# Designing a minibinder for a Corynebacterium methyltransferase domain protein

Target sequence: MTNQTHDMYHDHDGLHWSGNPNQALIAEIALIPTPEYSATALDIGAGEGADAMYLATHGYTVTALEPSEIASSRITCALTTEELRRHVTVRTEPFETAHLEEYDLVTAFYTPLRNTEETLTKLLGSIKPGGHLIIVHHDDITHMAQRENANVTDFLTPDRLHQIITSRYLDDYEVLTHGEFTRHVTGGMGAGHTIDRVLHIIRRP

Starting binder sequence: SYENLSQEDKTFIKITKRKKKRMKQYIEKLLSLIIKLAESSSEEEREDLKAQIEMTLVEMKVLAQFYKQVVKKWLAQ

Co-folded model of the target and the binder:
């Protein structure tokens, strides 16, 4: 049994609701058998923690990796029960410098991972045999690239990783999902970006 | 036989079976939550159960919408 808070703070600009996991995560997690024991997850670029807490309520012990001190502090505040605190560990570190274990599930939602061999090796190496990776970006990442002072081609995207997997690593990974995911937004702050690109792979045992 | 299917067809069947199993789990969870809500009297417990029911309904809606997308994509190949 889990108890999840959907509204953990309120500011003058309105409610910031951090309890809604990404729709693409809900859809892709349905492809993974429910874990029976001690399954581990890494959420890369965990933001304010909605996805990490969602995973914790679905049988995972989660490492929430988030370089922003503000965002990671908000995750910590969202861990309002001892059960959540027992199953979610917050690490305020960039992906590039973090020491990673191997995990049963690795997620990266809208995270600016660079398109380098170092990033690729580290990301793929974080997946246990039989484990899963779900990587999602908006269809248009121009704003992210501008924020990162970089070109859109500098990032490891679902489509770029899919090309790499199918060209070099098809003996090691199975592709479950690759393509477009349409988010259904009925209004509010998320109305501007309704199309995502998704890759979900399994590392072969 | 299954062994003679293309890899794409094998993946589609695997995805379909997994989504079916997960939908059954959500239906069972929803029923359990409805019963708990009907039996509860604490305002705090009731609000928590309502939030869990709302999340479960969202999960079921997302799963149904995504399953439709997957079937349509498979039919178009």

All structures and binding outcomes here come from computation rather than experiment.

## 1. Positions 18, 63 and 69

Does changing the binder's arginine 18 to lysine, leucine 63 to valine and glutamine 69 to phenylalanine improve recognition of the target?

Result: No, predicted recognition worsens greatly, and the starting design remains the parent sequence.

Arg18, in the binder's first helix, lies against target Leu31 and hydrogen-bonds to its backbone, while Leu63 and Gln69 only graze the target. Lysine may not reproduce arginine's reach, but the variant has no reliable modelled placement, so contacts cannot identify the cause.

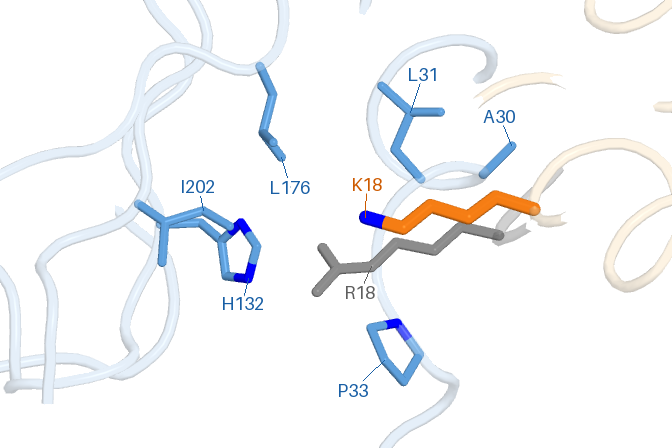
Arginine 18 to lysine near target Leu31 and Leu176, with the old side chain gray, the new one orange and target residues blue. The close-ups each come from a single predicted structure, whose polar contacts are dashed; the text follows the consensus of the predictions, so the two can differ.

## 2. Positions 48, 65 and 66

True or false: aspartate 48 to serine, glutamine 65 to aspartate and phenylalanine 66 to arginine change binding very little.

Result: False; predicted binding improves, and this becomes the parent sequence.

All three sit in the second helix. Arg66 keeps phenylalanine's contacts with target Ala27 and Phe181, gives up Glu28, and hydrogen-bonds to the Glu180 backbone. A long side chain with a polar tip plausibly suits this mixed surface. Position 65 releases target His184, and Ser48 just brushes Tyr9. No substitution can be credited alone.

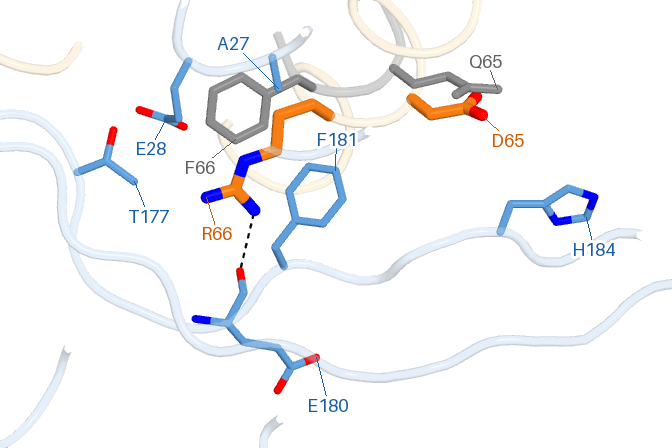
Phenylalanine 66 to arginine and glutamine 65 to aspartate, near target Ala27, Glu180, Phe181 and His184.

## 3. Positions 4, 58 and 73

If asparagine 4 to aspartate, valine 58 to tyrosine and lysine 73 to glutamine were the only differences from the parent sequence, would binding remain the same?

Result: No, it is predicted to increase, and all three are carried forward.

Valine only skims target Ile26, whereas Tyr58 rests on it and hydrogen-bonds to Gln23. Gln73 bonds to the target's Glu180 backbone, and position 4 stays clear of the interface. The binder also shifts, bringing its Met55 against target Tyr54 and its Gln69 against Thr182, so the gain may be shared.

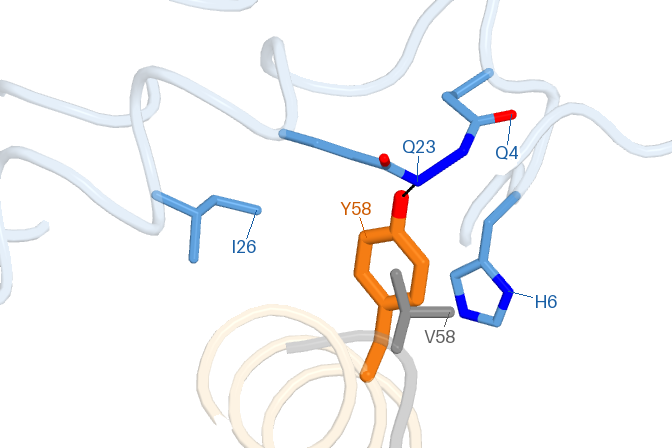
Valine 58 to tyrosine beside target Gln23 and Ile26.

## 4. Positions 51 and 66

What is your verdict on alanine 51 to serine with arginine 66 to glutamine: a help, a hindrance, or neither?

Result: A predicted hindrance; the parent sequence stays.

Gln66 still touches target Ala27 and Phe181 but loses the Glu180 backbone bond, perhaps because it is shorter. The more polar Ser51 loses alanine's contact with target Met8. Either loss could matter.

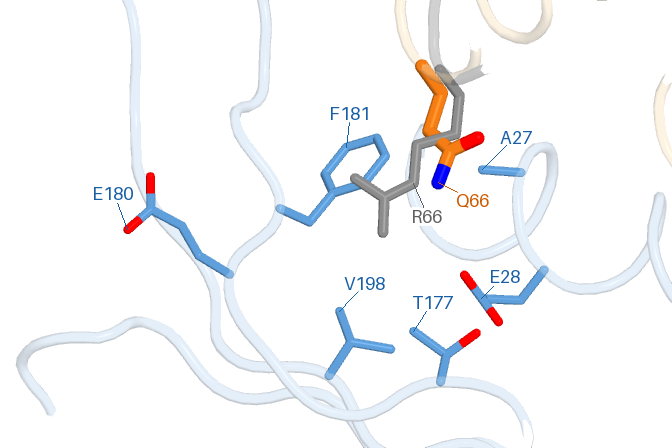
Arginine 66 to glutamine near target Ala27, Glu180 and Phe181.

## 5. Positions 11, 47 and 62

Is binding increased, decreased or unchanged by threonine 11 to phenylalanine, glutamate 47 to tyrosine and valine 62 to histidine?

Result: Sharply decreased in the prediction; none is kept.

In the parent sequence, Thr11 meets target Leu176, Val62 nestles against Gln23 and Ile26, and Glu47 has no stable partner. Rings at 11 and 62 may crowd sites suited to small residues, though no dependable complex emerges to confirm this.

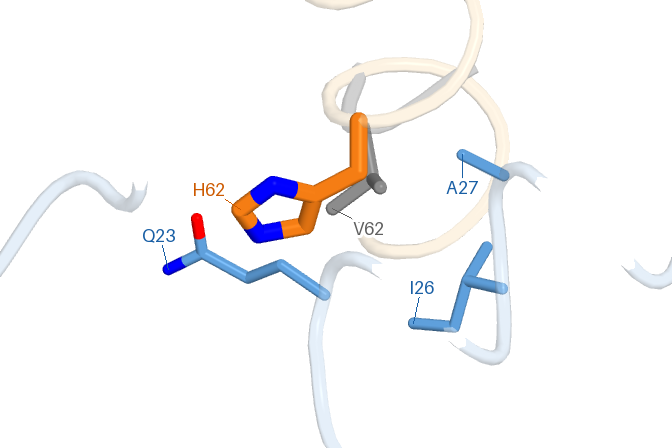
Valine 62 to histidine near target Gln23, Ile26 and Ala27.

## 6. Positions 47 and 73

Suppose we need a binder at least as good as the parent sequence. Does glutamate 47 to arginine with glutamine 73 to tyrosine clear that bar?

Result: Yes, it roughly matches in predicted binding, without replacing the parent sequence.

Position 47 stays out of contact with either charge. Tyr73 loses the hydrogen bond to target Glu180, which suggests that this bond is dispensable.

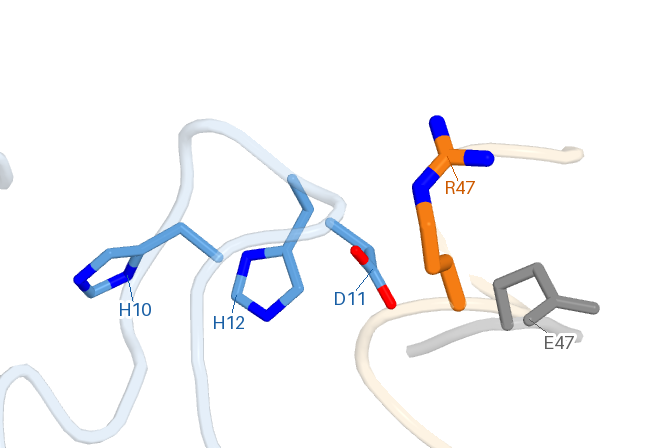
Glutamate 47 to arginine near target His10, Asp11 and His12.

## 7. Positions 25, 47 and 62

Do glutamine 25 to methionine, glutamate 47 to lysine and valine 62 to phenylalanine confer improved recognition?

Result: No, modelled recognition is far worse, and the variant is dropped.

Contacts at 25 and 47 hardly change. Phe62 keeps target Gln23 and Ile26 and adds Phe181, but binder Arg22 loses its hydrogen bond to Thr34, and binder Gln69 its bond to the Thr182 backbone. As with histidine, a ring at 62 may hold the helices out of position.

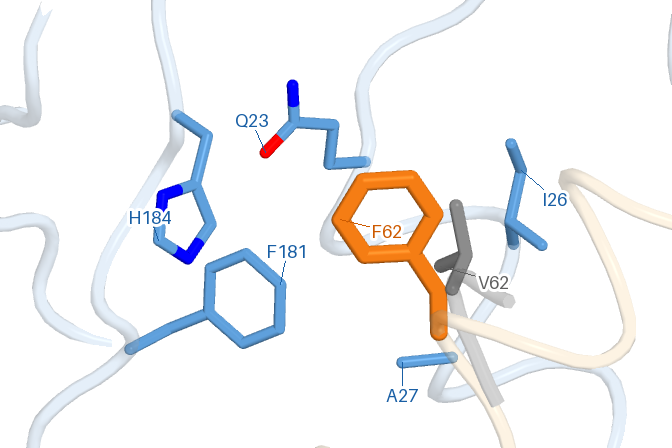
Valine 62 to phenylalanine among target Gln23, Ile26 and Phe181.

## 8. Positions 26 and 47

True or false: tyrosine 26 to valine with glutamate 47 to serine leaves binding much as it is.

Result: False; predicted binding deteriorates, so the parent sequence stands.

Binder Tyr26 only grazes target Tyr54; Val26 and Ser47 make no lasting contact. Yet the binder shifts, and its Arg22 trades hydrogen bonds with target Ile29, Ile32 and Thr34 for one with His58. The tyrosine may support the interface indirectly.

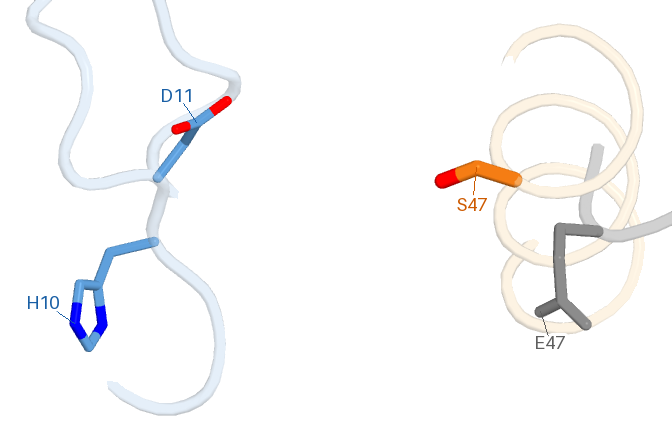
Glutamate 47 to serine near target His10 and Asp11.

## 9. Positions 47, 51 and 55

With glutamate 47 to glutamine, alanine 51 to isoleucine and methionine 55 to tyrosine, would binding remain the same?

Result: Yes, it is expected to stay about the same; the parent sequence is retained.

Ile51 preserves the contact with target Met8. Tyr55 keeps target Tyr54 and exchanges Trp17 and Pro21 for Met8, while binder Tyr58 leaves Ile26. Gln47 remains free. This patch seems to accept different hydrophobic arrangements.

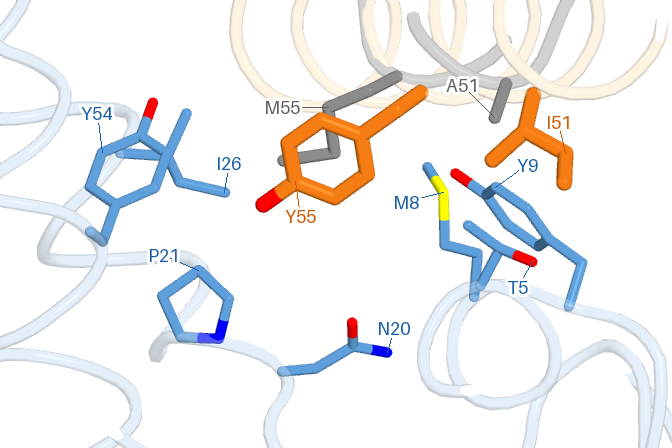
Methionine 55 to tyrosine and alanine 51 to isoleucine, near target Met8, Pro21 and Tyr54.

## 10. Positions 15 and 19

Are isoleucine 15 to valine and lysine 19 to leucine a help, a hindrance, or neither?

Result: A help to predicted binding, giving a new parent sequence.

Val15 retains target Leu31 and Leu176. Leu19 meets Leu31 as lysine does, but without placing a charge beside that greasy side chain. The pair may seat the binder better: in the other helix, Arg66 gains a salt bridge to target Glu28, and Gln69 settles against Phe181.

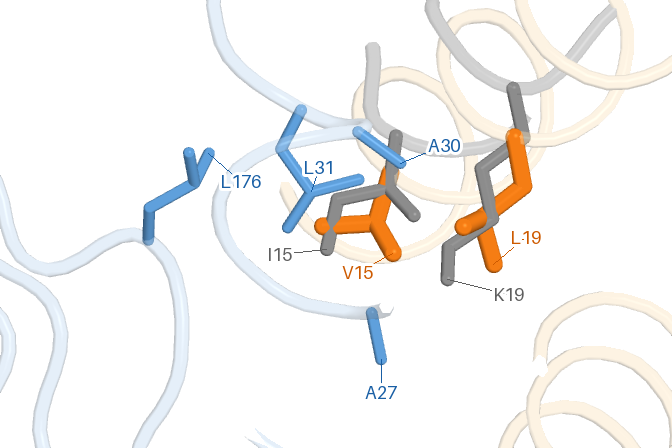
Isoleucine 15 to valine and lysine 19 to leucine, around target Leu31 and Leu176.

## 11. Positions 14, 59 and 66

How would you classify binding after lysine 14 to phenylalanine, glutamate 59 to tyrosine and arginine 66 to methionine: increased, decreased or unchanged?

Result: Greatly decreased, by prediction; all three are discarded.

Phe14 forfeits the salt bridge to target Glu174. Tyr59 still touches target Ile26 and Tyr54, but no longer hydrogen-bonds to Tyr54 or His58. Met66 loses the polar links to Glu28 and Glu180, and the binder moves. Hydrophobic contact apparently cannot replace this set of polar pairings.

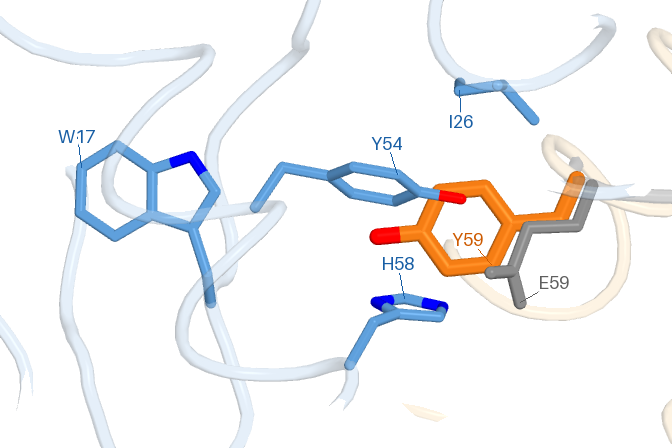
Glutamate 59 to tyrosine beside target Ile26, Tyr54 and His58.

## 12. Positions 47 and 48

Does a variant with glutamate 47 to tyrosine and serine 48 to glutamine at least equal the parent sequence?

Result: Yes, predicted binding is about level, though the parent sequence stays.

Both new side chains only brush the target's N-terminal stretch around Thr5. Tolerance of Tyr47 here points toward positions 11 or 62 as the trouble in variant 5.

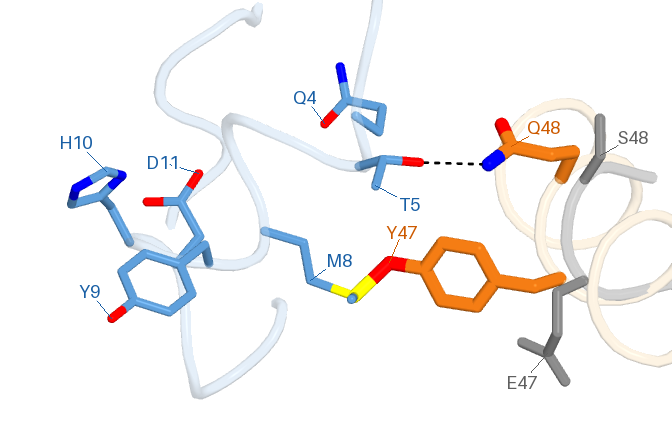
Glutamate 47 to tyrosine and serine 48 to glutamine, near target Thr5, Met8 and Asp11.

## 13. Positions 11, 22 and 44

Does recognition improve with threonine 11 to tryptophan, arginine 22 to phenylalanine and glutamate 44 to asparagine?

Result: No, computed recognition falls steeply, and none is adopted.

Arg22 hydrogen-bonds to target Thr34 and the backbones of Ile29 and Ile32. Phenylalanine has no side-chain donors and keeps only the contact with Ala30. Asn44 loses glutamate's bond to target His12. Trp11 gains a backbone bond to target Leu176, which evidently does not rescue the combination.

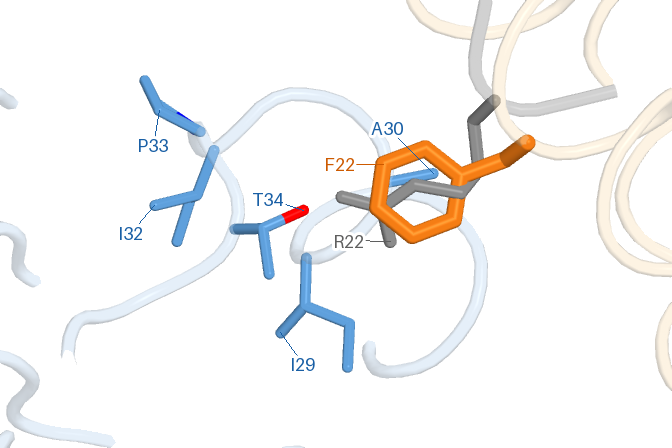
Arginine 22 to phenylalanine near target Ile29, Ala30, Ile32 and Thr34.

## 14. Positions 22, 44 and 59

True or false: arginine 22 to glutamate, glutamate 44 to valine and glutamate 59 to asparagine barely alter binding.

Result: False; predicted binding deteriorates severely, and the variant is set aside.

The binder docks differently. Glu22 bonds to target Tyr54 and His58, formerly the partners of Glu59, while Asn59 keeps only Ile26 and Val44 loses His12. A carboxylate cannot donate to backbone carbonyls as arginine does, which may explain the move.

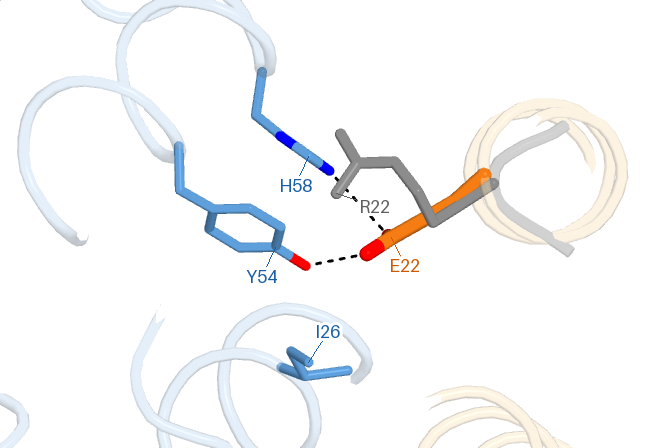
Arginine 22 to glutamate near target Ile26, Tyr54 and His58, with the old binder overlaid on the new pose.

## 15. Positions 14 and 69

If lysine 14 to asparagine and glutamine 69 to arginine were the only differences, would binding hold steady?

Result: No, it is predicted to decrease; the parent sequence is unchanged.

Short, neutral Asn14 loses the salt bridge to target Glu174. Arg69 keeps Phe181 but none of glutamine's hydrogen bonds to Glu180 and Thr182, and binder residues 66 and 73 also release Glu180. Glutamine's amide, both donor and acceptor, may fit this strand better.

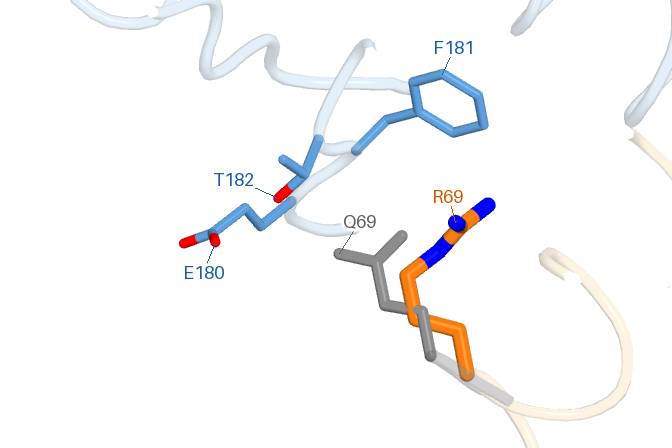
Glutamine 69 to arginine beside target Glu180, Phe181 and Thr182.

## 16. Positions 58 and 65

Do tyrosine 58 to histidine and aspartate 65 to leucine help, hinder, or do neither?

Result: Neither, really, in the prediction; the parent sequence stays.

Binder His58 only skims target Gln23 and Ile26, losing tyrosine's hydrogen bond. Leu65 makes firmer contact with target His184, and binder Gln52 picks up His16. These gains may offset the losses.

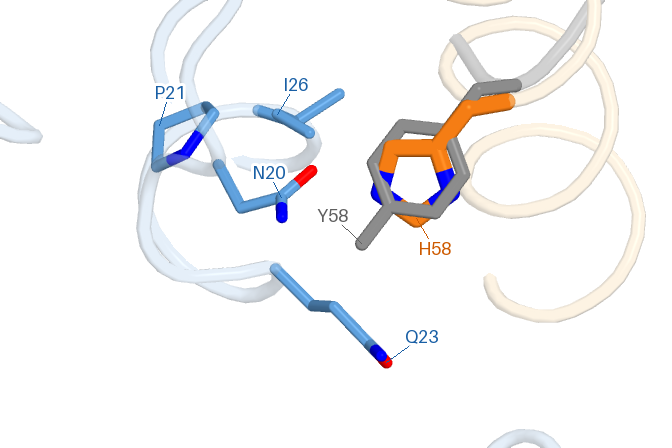
Tyrosine 58 to histidine near target Gln23 and Ile26.

## What this target wants from a binder

The best design is variant 10, which also carries the substitutions from variants 2 and 3. It is predicted to bind far better than the start, with a confidently modelled interface.

Final sequence: SYEDLSQEDKTFIKVTKRLKKRMKQYIEKLLSLIIKLAESSSEEERESLKAQIEMTLYEMKVLADRYKQVVKQWLAQ

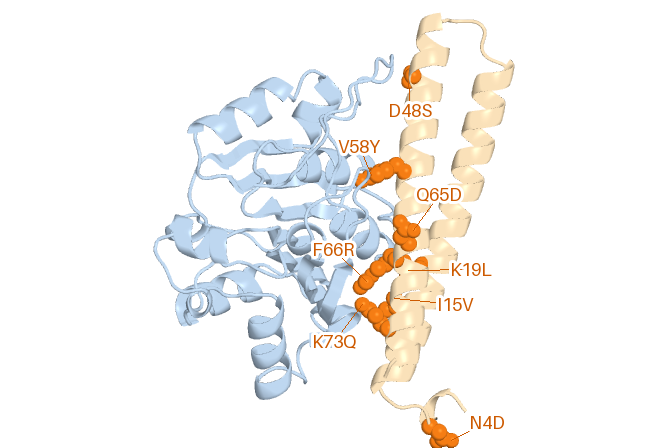
The final complex, with the target pale blue, the binder pale orange and side chains that differ from the start as orange spheres.

Since substitutions come in groups, preferences at single positions are inferences. On the binder's first helix, the predictions favor aliphatic Val15 and Leu19 against target Leu31, and a small Thr11 against Leu176. They also favor Lys14 paired with target Glu174, and arginines at 18 and 22 donating to the target's backbone from Ile29 to Ile32.

On the second helix, they favor Glu59 for target Tyr54 and His58, compact Val62 against Ile26, Arg66 for Glu28 and Glu180, and Gln69 along Glu180 to Thr182. Glu44, which meets target His12, may also contribute. Binder positions 51 and 55 appear to accept varied hydrophobic residues, while 47, 48, 58, 65 and 73 allow some freedom.

The predictions argue against rings at 11 or 62, shrinking binder Tyr26, and trading the charged or hydrogen-bonding anchors for side chains that cannot make the same pairings.